Scientist: The target is a glyoxalase from Streptococcus, with this sequence: MTNRGLGSINATLLVTDIEKSRFFYESLLKLKVQYEFYDGRLICYSWGNSDEIILRISQVEEEELASLPKPLGTGVEFILNVGRGYQYAPGSFEKHGYPFIWDGCLVAYDPDGYKWMLAG
The starting binder is an antibody Fv, heavy-chain then light-chain: VH: EVQLVQSGPEVKKPGASIKVSCRASGYTFTDYAITWVRQAPGQGLEWMGWIVPDDGTTNSAQKFQGRVTMTTDTSTSTAYMEVRSLRSDDTAVYYCARNPGFTDDDDGEEYWGQGTLVTVSS VL: DIVMTQSPLSLPVTLGQPASISCRSSRGLLNRPGTNKVNWFQQRPGQSPRRLIHNASNRFSGVPDRFSGSGSRTDFTLKISRVEAEDVGVYYCMQDWDQPDTFGQGTKVEIK

The predicted pose of the binder on its target:
Amino acid sequence: MTNRGLGSINATLLVTDIEKSRFFYESLLKLKVQYEFYDGRLICYSWGNSDEIILRISQVEEEELASLPKPLGTGVEFILNVGRGYQYAPGSFEKHGYPFIWDGCLVAYDPDGYKWMLAG
Amino acid sequence: EVQLVQSGPEVKKPGASIKVSCRASGYTFTDYAITWVRQAPGQGLEWMGWIVPDDGTTNSAQKFQGRVTMTTDTSTSTAYMEVRSLRSDDTAVYYCARNPGFTDDDDGEEYWGQGTLVTVSS
Amino acid sequence: DIVMTQSPLSLPVTLGQPASISCRSSRGLLNRPGTNKVNWFQQRPGQSPRRLIHNASNRFSGVPDRFSGSGSRTDFTLKISRVEAEDVGVYYCMQDWDQPDTFGQGTKVEIK
């Protein structure tokens, strides 16, 4: 279902190691890559059967890494609505040994400290 | 049209094994989990576990761990649930159901097999 | 495991009248994002189960609007505003806050 006539927000997350981030968002969260720019340093993601971009990740340049406040993502929490599939989310996390907690939904941090909840 | 067709009824002796099949059609098999639920005669529903065909992950209720194996054959779009070391209290109708995967529509139409009666008696 | 307790277990009803089934959980079912993880199933005689309600109050597609779910935390209710003959069967609540998913004992609805 599309939400016509309402504004939308998506986020661009600054990431320090694009390959680690891609594993988290693509293999664990199962986001679908819609676009890649700048030789893979900016990735645009959609969810499920939609082509709508809901998230972007952008590789921080090496010379800017030291000036970033750490940890990244302080003061924000993201929720991905995965529908009733939320119960199966731990399977891929456990298979790859990636840490999470369960609080009625899966709660995990990406490689840079961005907090995610996979809920339904 | 989505359908889940299960194998026919079986009678088994205690100590034997049963492998119930659930053949799926009308959708992309690897996009959805298969959940197994059983119902003893005259009793309520009991969740057994699930399998995700896409990545092979499973989970099952603790009481069944060690005795139950869930598998899939993606080339035939078929899920299997095997119960070993059968006891008389395993007599039940065993259902498979298609539960949504990560790519499912949110109204999540849920489809159930017709059930497989497994009778365990000496 | 989370225990789900239904009341009543047997519910004779008159056609056209309302019906109400209660379910209580052994723990709160509100998850971190704020959703109550309770479902309601219907099983008509001789048929496979059918999920009617998820997340306490959300009807599945094709479920008549005479079915409604409500409640929060540990106390949940399924209501049928006007019982029809096709509503005969057993109704189960089920929690999916944590695995294993667990069902209530069932409430048998029949026409008196």
Residues are numbered sequentially along each chain. The structures are all modelled, and the verdicts on binding come from scoring those modelled interfaces, not from any measurement. The first round is light-chain Trp97Phe. What does Trp97 do beforehand?

Colleague: It sits in CDR-L3, packing on the target's Trp102, Asp103 and Gly104, with a backbone hydrogen bond to Trp102. With the swap, computed binding goes up, so Phe97 joins the working design. It keeps the backbone bond and the packing on Asp103 and Gly104, but no longer packs on Trp102. Perhaps the smaller aromatic ring simply fits with less crowding.

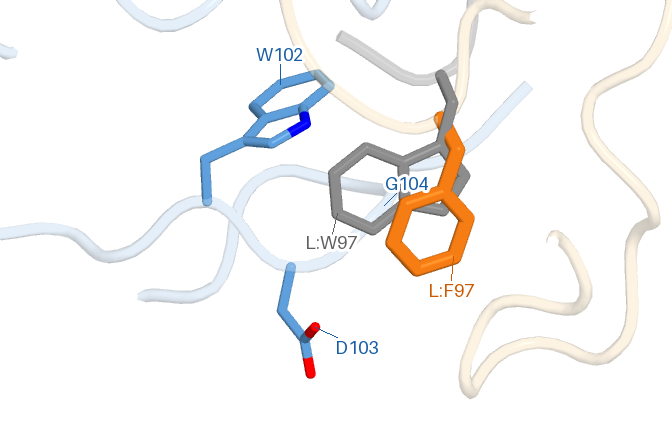
Light-chain Trp97Phe beside the target's Trp102, Asp103 and Gly104, with the old side chain in gray, the new one in orange and the target in blue. In every panel, a dashed line is a polar contact in that particular model; only those that persist from model to model count as bonds in the text.

Scientist: Next come two heavy-chain swaps together, Thr57Glu/Phe102Trp. Thr57, in CDR-H2, packs on the target's Gly91, and Phe102, in CDR-H3, packs on Lys30 and Ala89.

Colleague: The predicted effect is negative, and the working design stays as it is. Glu57 still packs on Gly91 but now lies near the target's Glu94, a like charge. Trp102 spreads further, onto Trp47 and Val82 as well. Repulsion at Glu94 may contribute, though the pair can't be separated.

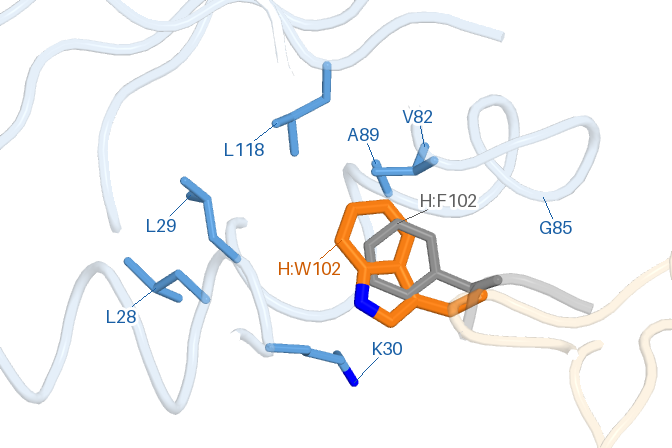
Heavy-chain Phe102Trp among target residues including Lys30, Val82, Gly85 and Ala89.

Scientist: Back to light-chain 97, with Phe97Thr. The phenylalanine packs on Asp103 and Gly104 and holds the backbone bond to Trp102.

Colleague: This one is predicted to be severely damaging, and Phe97 stays. The model can't place the complex with any confidence, so there are no new contacts to interpret. Threonine is small and lacks an aromatic ring, which probably leaves too little surface here.

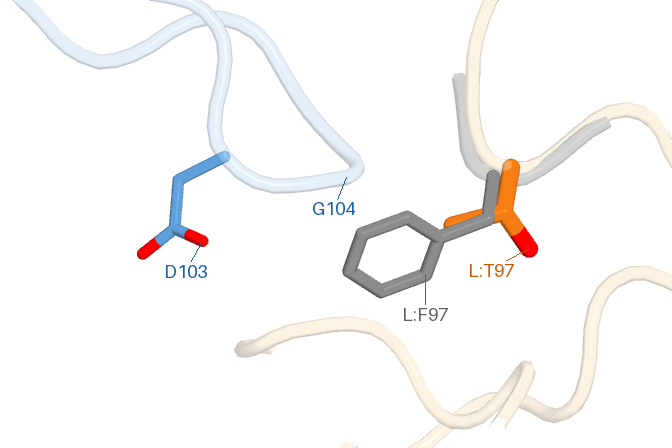
Light-chain Phe97Thr next to the target's Asp103 and Gly104.

Scientist: And Phe97Leu, which is greasy but not aromatic, at the same spot with the same starting contacts?

Colleague: Computed binding goes down sharply, so Phe97 is kept again. Leu97 retains the backbone bond to Trp102 and the packing on Gly104, but loses Asp103. Heavy-chain Asp54 gains a salt bridge with the target's Lys30, without rescuing the score. Hydrophobicity alone seems not to be enough; the aromatic ring appears to matter.

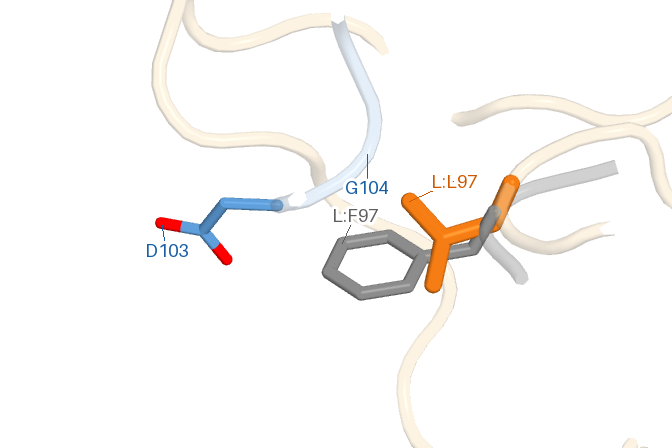
Light-chain Phe97Leu next to the target's Asp103 and Gly104.

Scientist: One residue earlier in CDR-L3 is light-chain Asp96, whose backbone hydrogen-bonds to the target's Tyr86. The swap is Asp96Gly.

Colleague: It is predicted to weaken binding, and Asp96 remains. The contacts don't explain why: Gly96 keeps that backbone bond, and neighbouring Asp98 and Gln99 even gain hydrogen bonds to the target. Glycine's extra flexibility is one possible cost.

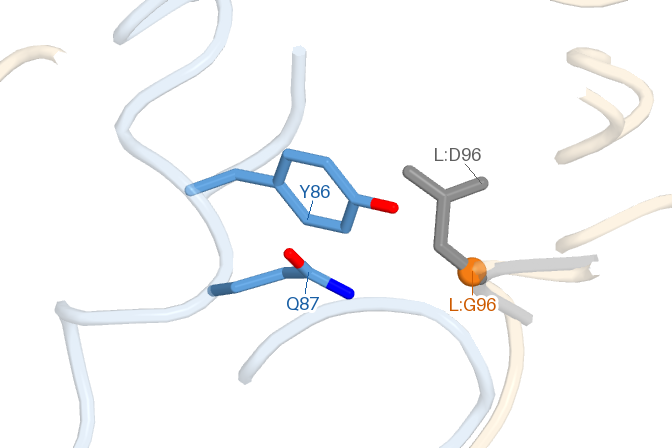
Light-chain Asp96Gly near the target's Tyr86 and Gln87.

Scientist: Now heavy-chain Gly101Ile, in CDR-H3. The glycine only brushes the target's Val82 and Gly85.

Colleague: The predicted effect is positive, and Ile101 enters the working design beside light-chain Phe97. Ile101 packs on the target's Tyr88, and Thr103 now pairs backbone to backbone with Val82. A likely reason is that isoleucine offers hydrophobic surface where glycine has no side chain at all.

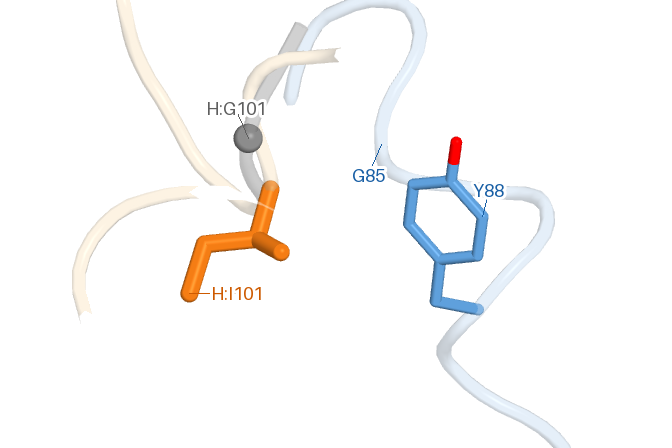
Heavy-chain Gly101Ile near the target's Gly85 and Tyr88.

Scientist: Another heavy-chain pair, Thr57Leu/Phe102Met. Thr57 still packs on Gly91. Phe102 now covers the target's Lys30, Trp47, Val82, Gly85, Ala89 and Leu118.

Colleague: Together they are predicted to strengthen binding, and both are carried forward. Leu57 stays on Gly91. Met102 keeps Trp47, Val82, Gly85 and Ala89 but gives up Lys30 and Leu118. Nearby, the side chain of Asp104 picks up a hydrogen bond to the backbone of Ser50, while Asn99 lets go of Tyr88. Methionine's flexibility may help it settle into this pocket, but the credit can't be divided.

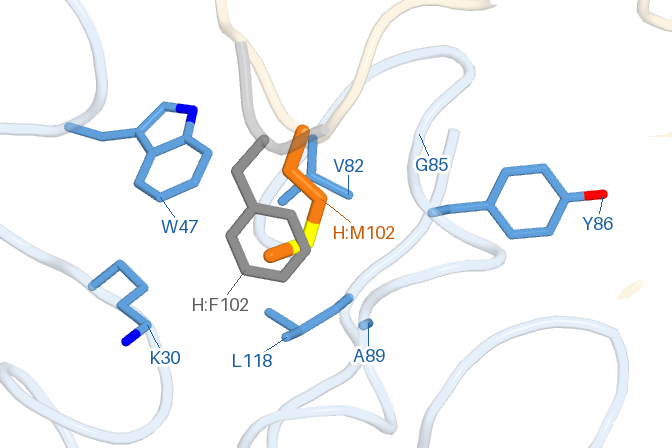
Heavy-chain Phe102Met among target residues including Trp47, Val82, Gly85 and Ala89.

Scientist: The same two positions change again in this round, as Leu57His/Met102Trp. The old contacts are the ones you just gave.

Colleague: The pair is predicted to be heavily damaging, so Leu57 and Met102 stay. His57 still packs on Gly91. Trp102 touches plenty, including Leu29, Lys30 and Leu118, and bonds to the backbone of Gly85, but it loses Trp47. More contacts evidently don't mean a better score; tryptophan's bulk may be a strain here, though His57 could share the blame.

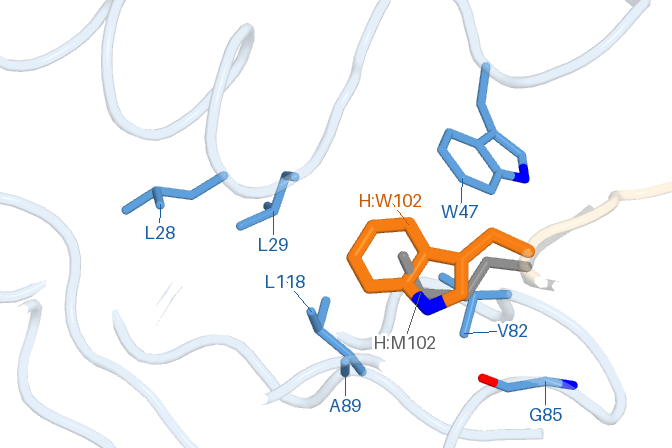
Heavy-chain Met102Trp among target residues including Trp47, Val82, Gly85 and Leu118.

Scientist: Over to CDR-L1, with light-chain Thr35Val. Thr35 sits at the edge, just grazing the target's Gly120.

Colleague: That is predicted to be tolerated, with essentially no change, so the working design keeps Thr35. Val35 grazes Gly120 in the same way. Light-chain Arg32 loses its salt bridge with the target's Glu77, while Gln99 gains packing on Gln87. A residue touching so little probably has little to say.

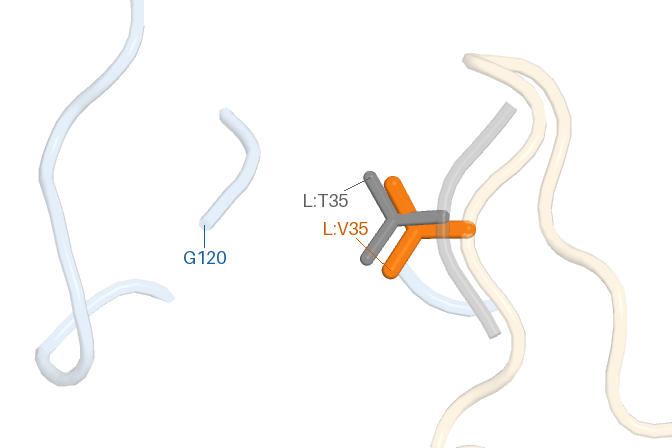
Light-chain Thr35Val near the target's Gly120.

Scientist: Heavy-chain Glu109Leu is next. Glu109 is late in CDR-H3, and its backbone hydrogen-bonds to the target's Arg84.

Colleague: Computed binding drops steeply, and Glu109 is retained. Leu109 hardly reaches Arg84, and the salt bridge from heavy-chain Asp106 to Arg84 disappears too. Light-chain Asp96 forms a new one, which doesn't make up the difference. Removing a negative charge close to a positive arginine is a plausible cause.

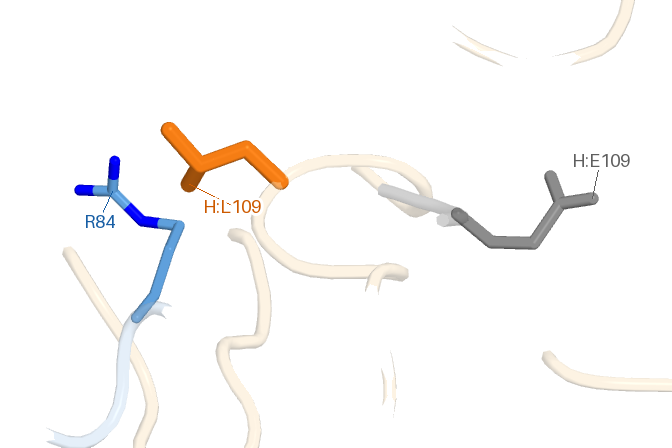
Heavy-chain Glu109Leu near the target's Arg84, with the old binder laid onto the new pose.

Scientist: A light-chain pair in CDR-L1, Asn31Arg/Pro33Ser. Asn31 packs on the target's Gly104 and its side chain bonds to the backbone there. Pro33 packs on Ile79, Cys105, Met117 and Ala119.

Colleague: The predicted effect is strongly negative, and both originals stay. Arg31 preserves the Gly104 contacts and adds a hydrogen bond to Tyr86. Ser33 leaves the whole patch and only skims Gly120. The likelier culprit is small, polar serine replacing proline on a largely hydrophobic surface, but no round tests it alone.

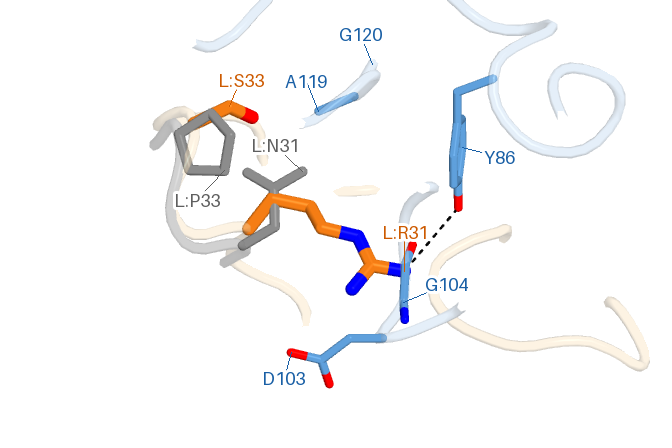
Light-chain Asn31Arg/Pro33Ser near target residues including Tyr86, Gly104 and Gly120, with the old binder laid onto the new pose.

Scientist: Then heavy-chain Asp105Asn, in the acidic stretch of CDR-H3. Asp105 makes only slight contact with the target's Asn49.

Colleague: No real change in computed binding, so Asp105 stays. Asn105 has no steady contact of its own, while neighbouring Asp107 forms a salt bridge with Arg84. With other acids close by, losing this one charge may matter little.

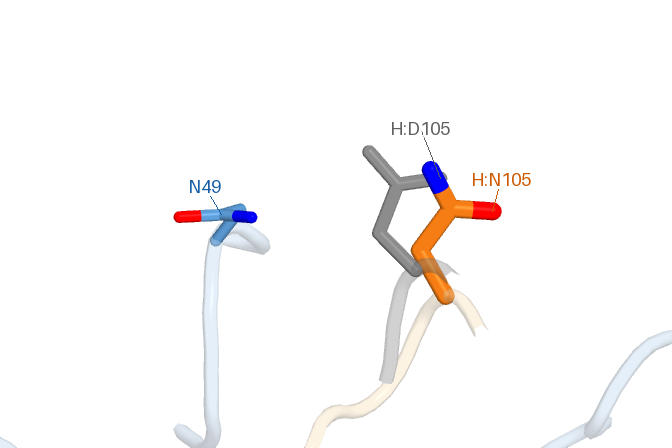
Heavy-chain Asp105Asn near the target's Asn49.

Scientist: Two more in that loop, heavy-chain Thr103Ile/Asp106Glu. Thr103 pairs backbone to backbone with Val82, and Asp106 has a salt bridge with Arg84.

Colleague: They are predicted to be very damaging together, and neither is adopted. Ile103 loses the backbone pairing, and Glu106 makes no steady contact. Asp105 takes over a salt bridge with Arg84, yet the score still falls. Glutamate has the same charge but a longer side chain, so length may matter at 106; Ile103 could equally be responsible.

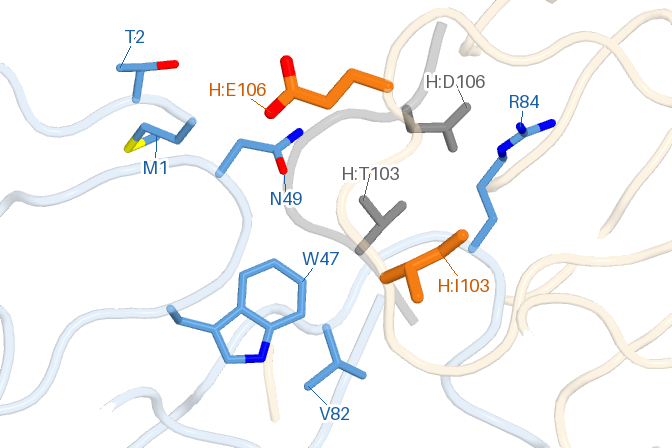
Heavy-chain Thr103Ile/Asp106Glu near target residues including Trp47, Val82 and Arg84.

Scientist: And heavy-chain Asp104Gly/Gly108Trp? Asp104 packs on Trp47 and Gly48, and its side chain bonds to the backbones of Asn49 and Ser50. Gly108 is barely in contact with Arg84.

Colleague: The pair is predicted to weaken binding, so the working design stands. Trp108 does pack on Gly83 and Arg84. Gly104, however, has no side chain to make those hydrogen bonds, and the Asp106 salt bridge goes as well. The lost bonds are a reasonable explanation, though not an isolated one.

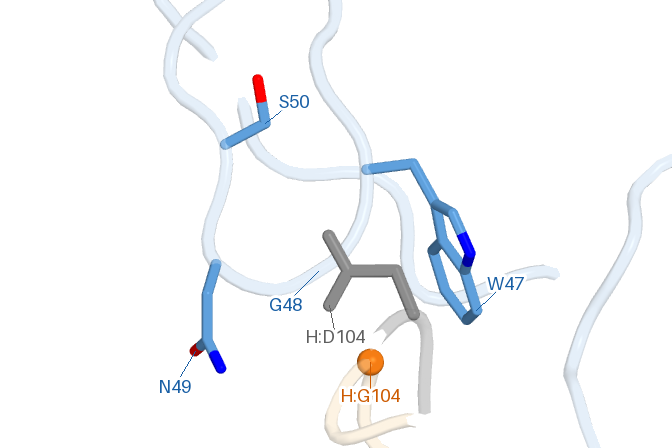
Heavy-chain Asp104Gly near the target's Trp47, Gly48, Asn49 and Ser50.

Scientist: Which design is the overall best, then?

Colleague: The one carrying heavy-chain Thr57Leu, Gly101Ile and Phe102Met with light-chain Trp97Phe. It is predicted to bind far better than the start. The sequence, heavy-chain then light-chain: VH: EVQLVQSGPEVKKPGASIKVSCRASGYTFTDYAITWVRQAPGQGLEWMGWIVPDDGLTNSAQKFQGRVTMTTDTSTSTAYMEVRSLRSDDTAVYYCARNPIMTDDDDGEEYWGQGTLVTVSS VL: DIVMTQSPLSLPVTLGQPASISCRSSRGLLNRPGTNKVNWFQQRPGQSPRRLIHNASNRFSGVPDRFSGSGSRTDFTLKISRVEAEDVGVYYCMQDFDQPDTFGQGTKVEIK

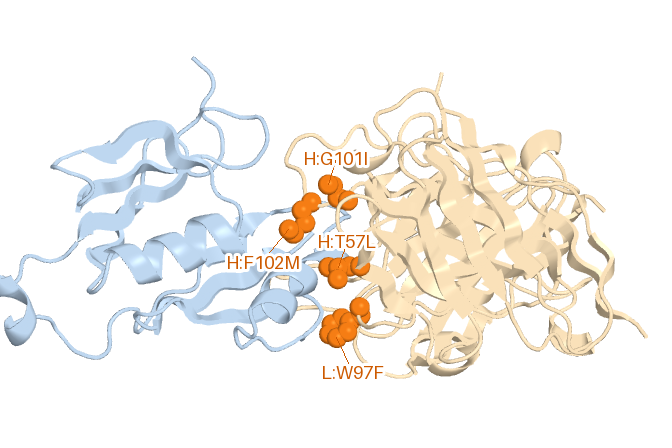
The whole final complex, with the target in pale blue, the binder in pale orange and the side chains that differ from the start as orange spheres.

Scientist: So what does this target want from a binder?

Colleague: The predictions favor phenylalanine at light-chain 97, against Asp103 and Gly104; tryptophan, leucine and threonine all score lower there. Light-chain Pro33 covers a mostly hydrophobic patch, and polar serine is best avoided, with the caveat that it was paired. In the heavy chain, a hydrophobic residue suits 101, and methionine looks good at 102. Tryptophan at 102 appears in two losing pairs, so bulk there is a risk. At 57, leucine sits in a winning pair, glutamate and histidine in losing ones.

Scientist: And the acidic loop?

Colleague: Keep Glu109 and, more tentatively, Asp104 and Asp106: they serve the target's Arg84 and the turn at Asn49 and Ser50. Heavy-chain 105 and light-chain 35 look more forgiving, judging by one conservative swap each. Light-chain Asp96 is better left alone, even though its contacts don't say why. Above all, don't just count contacts: the fit and chemistry of each side chain seem to matter more.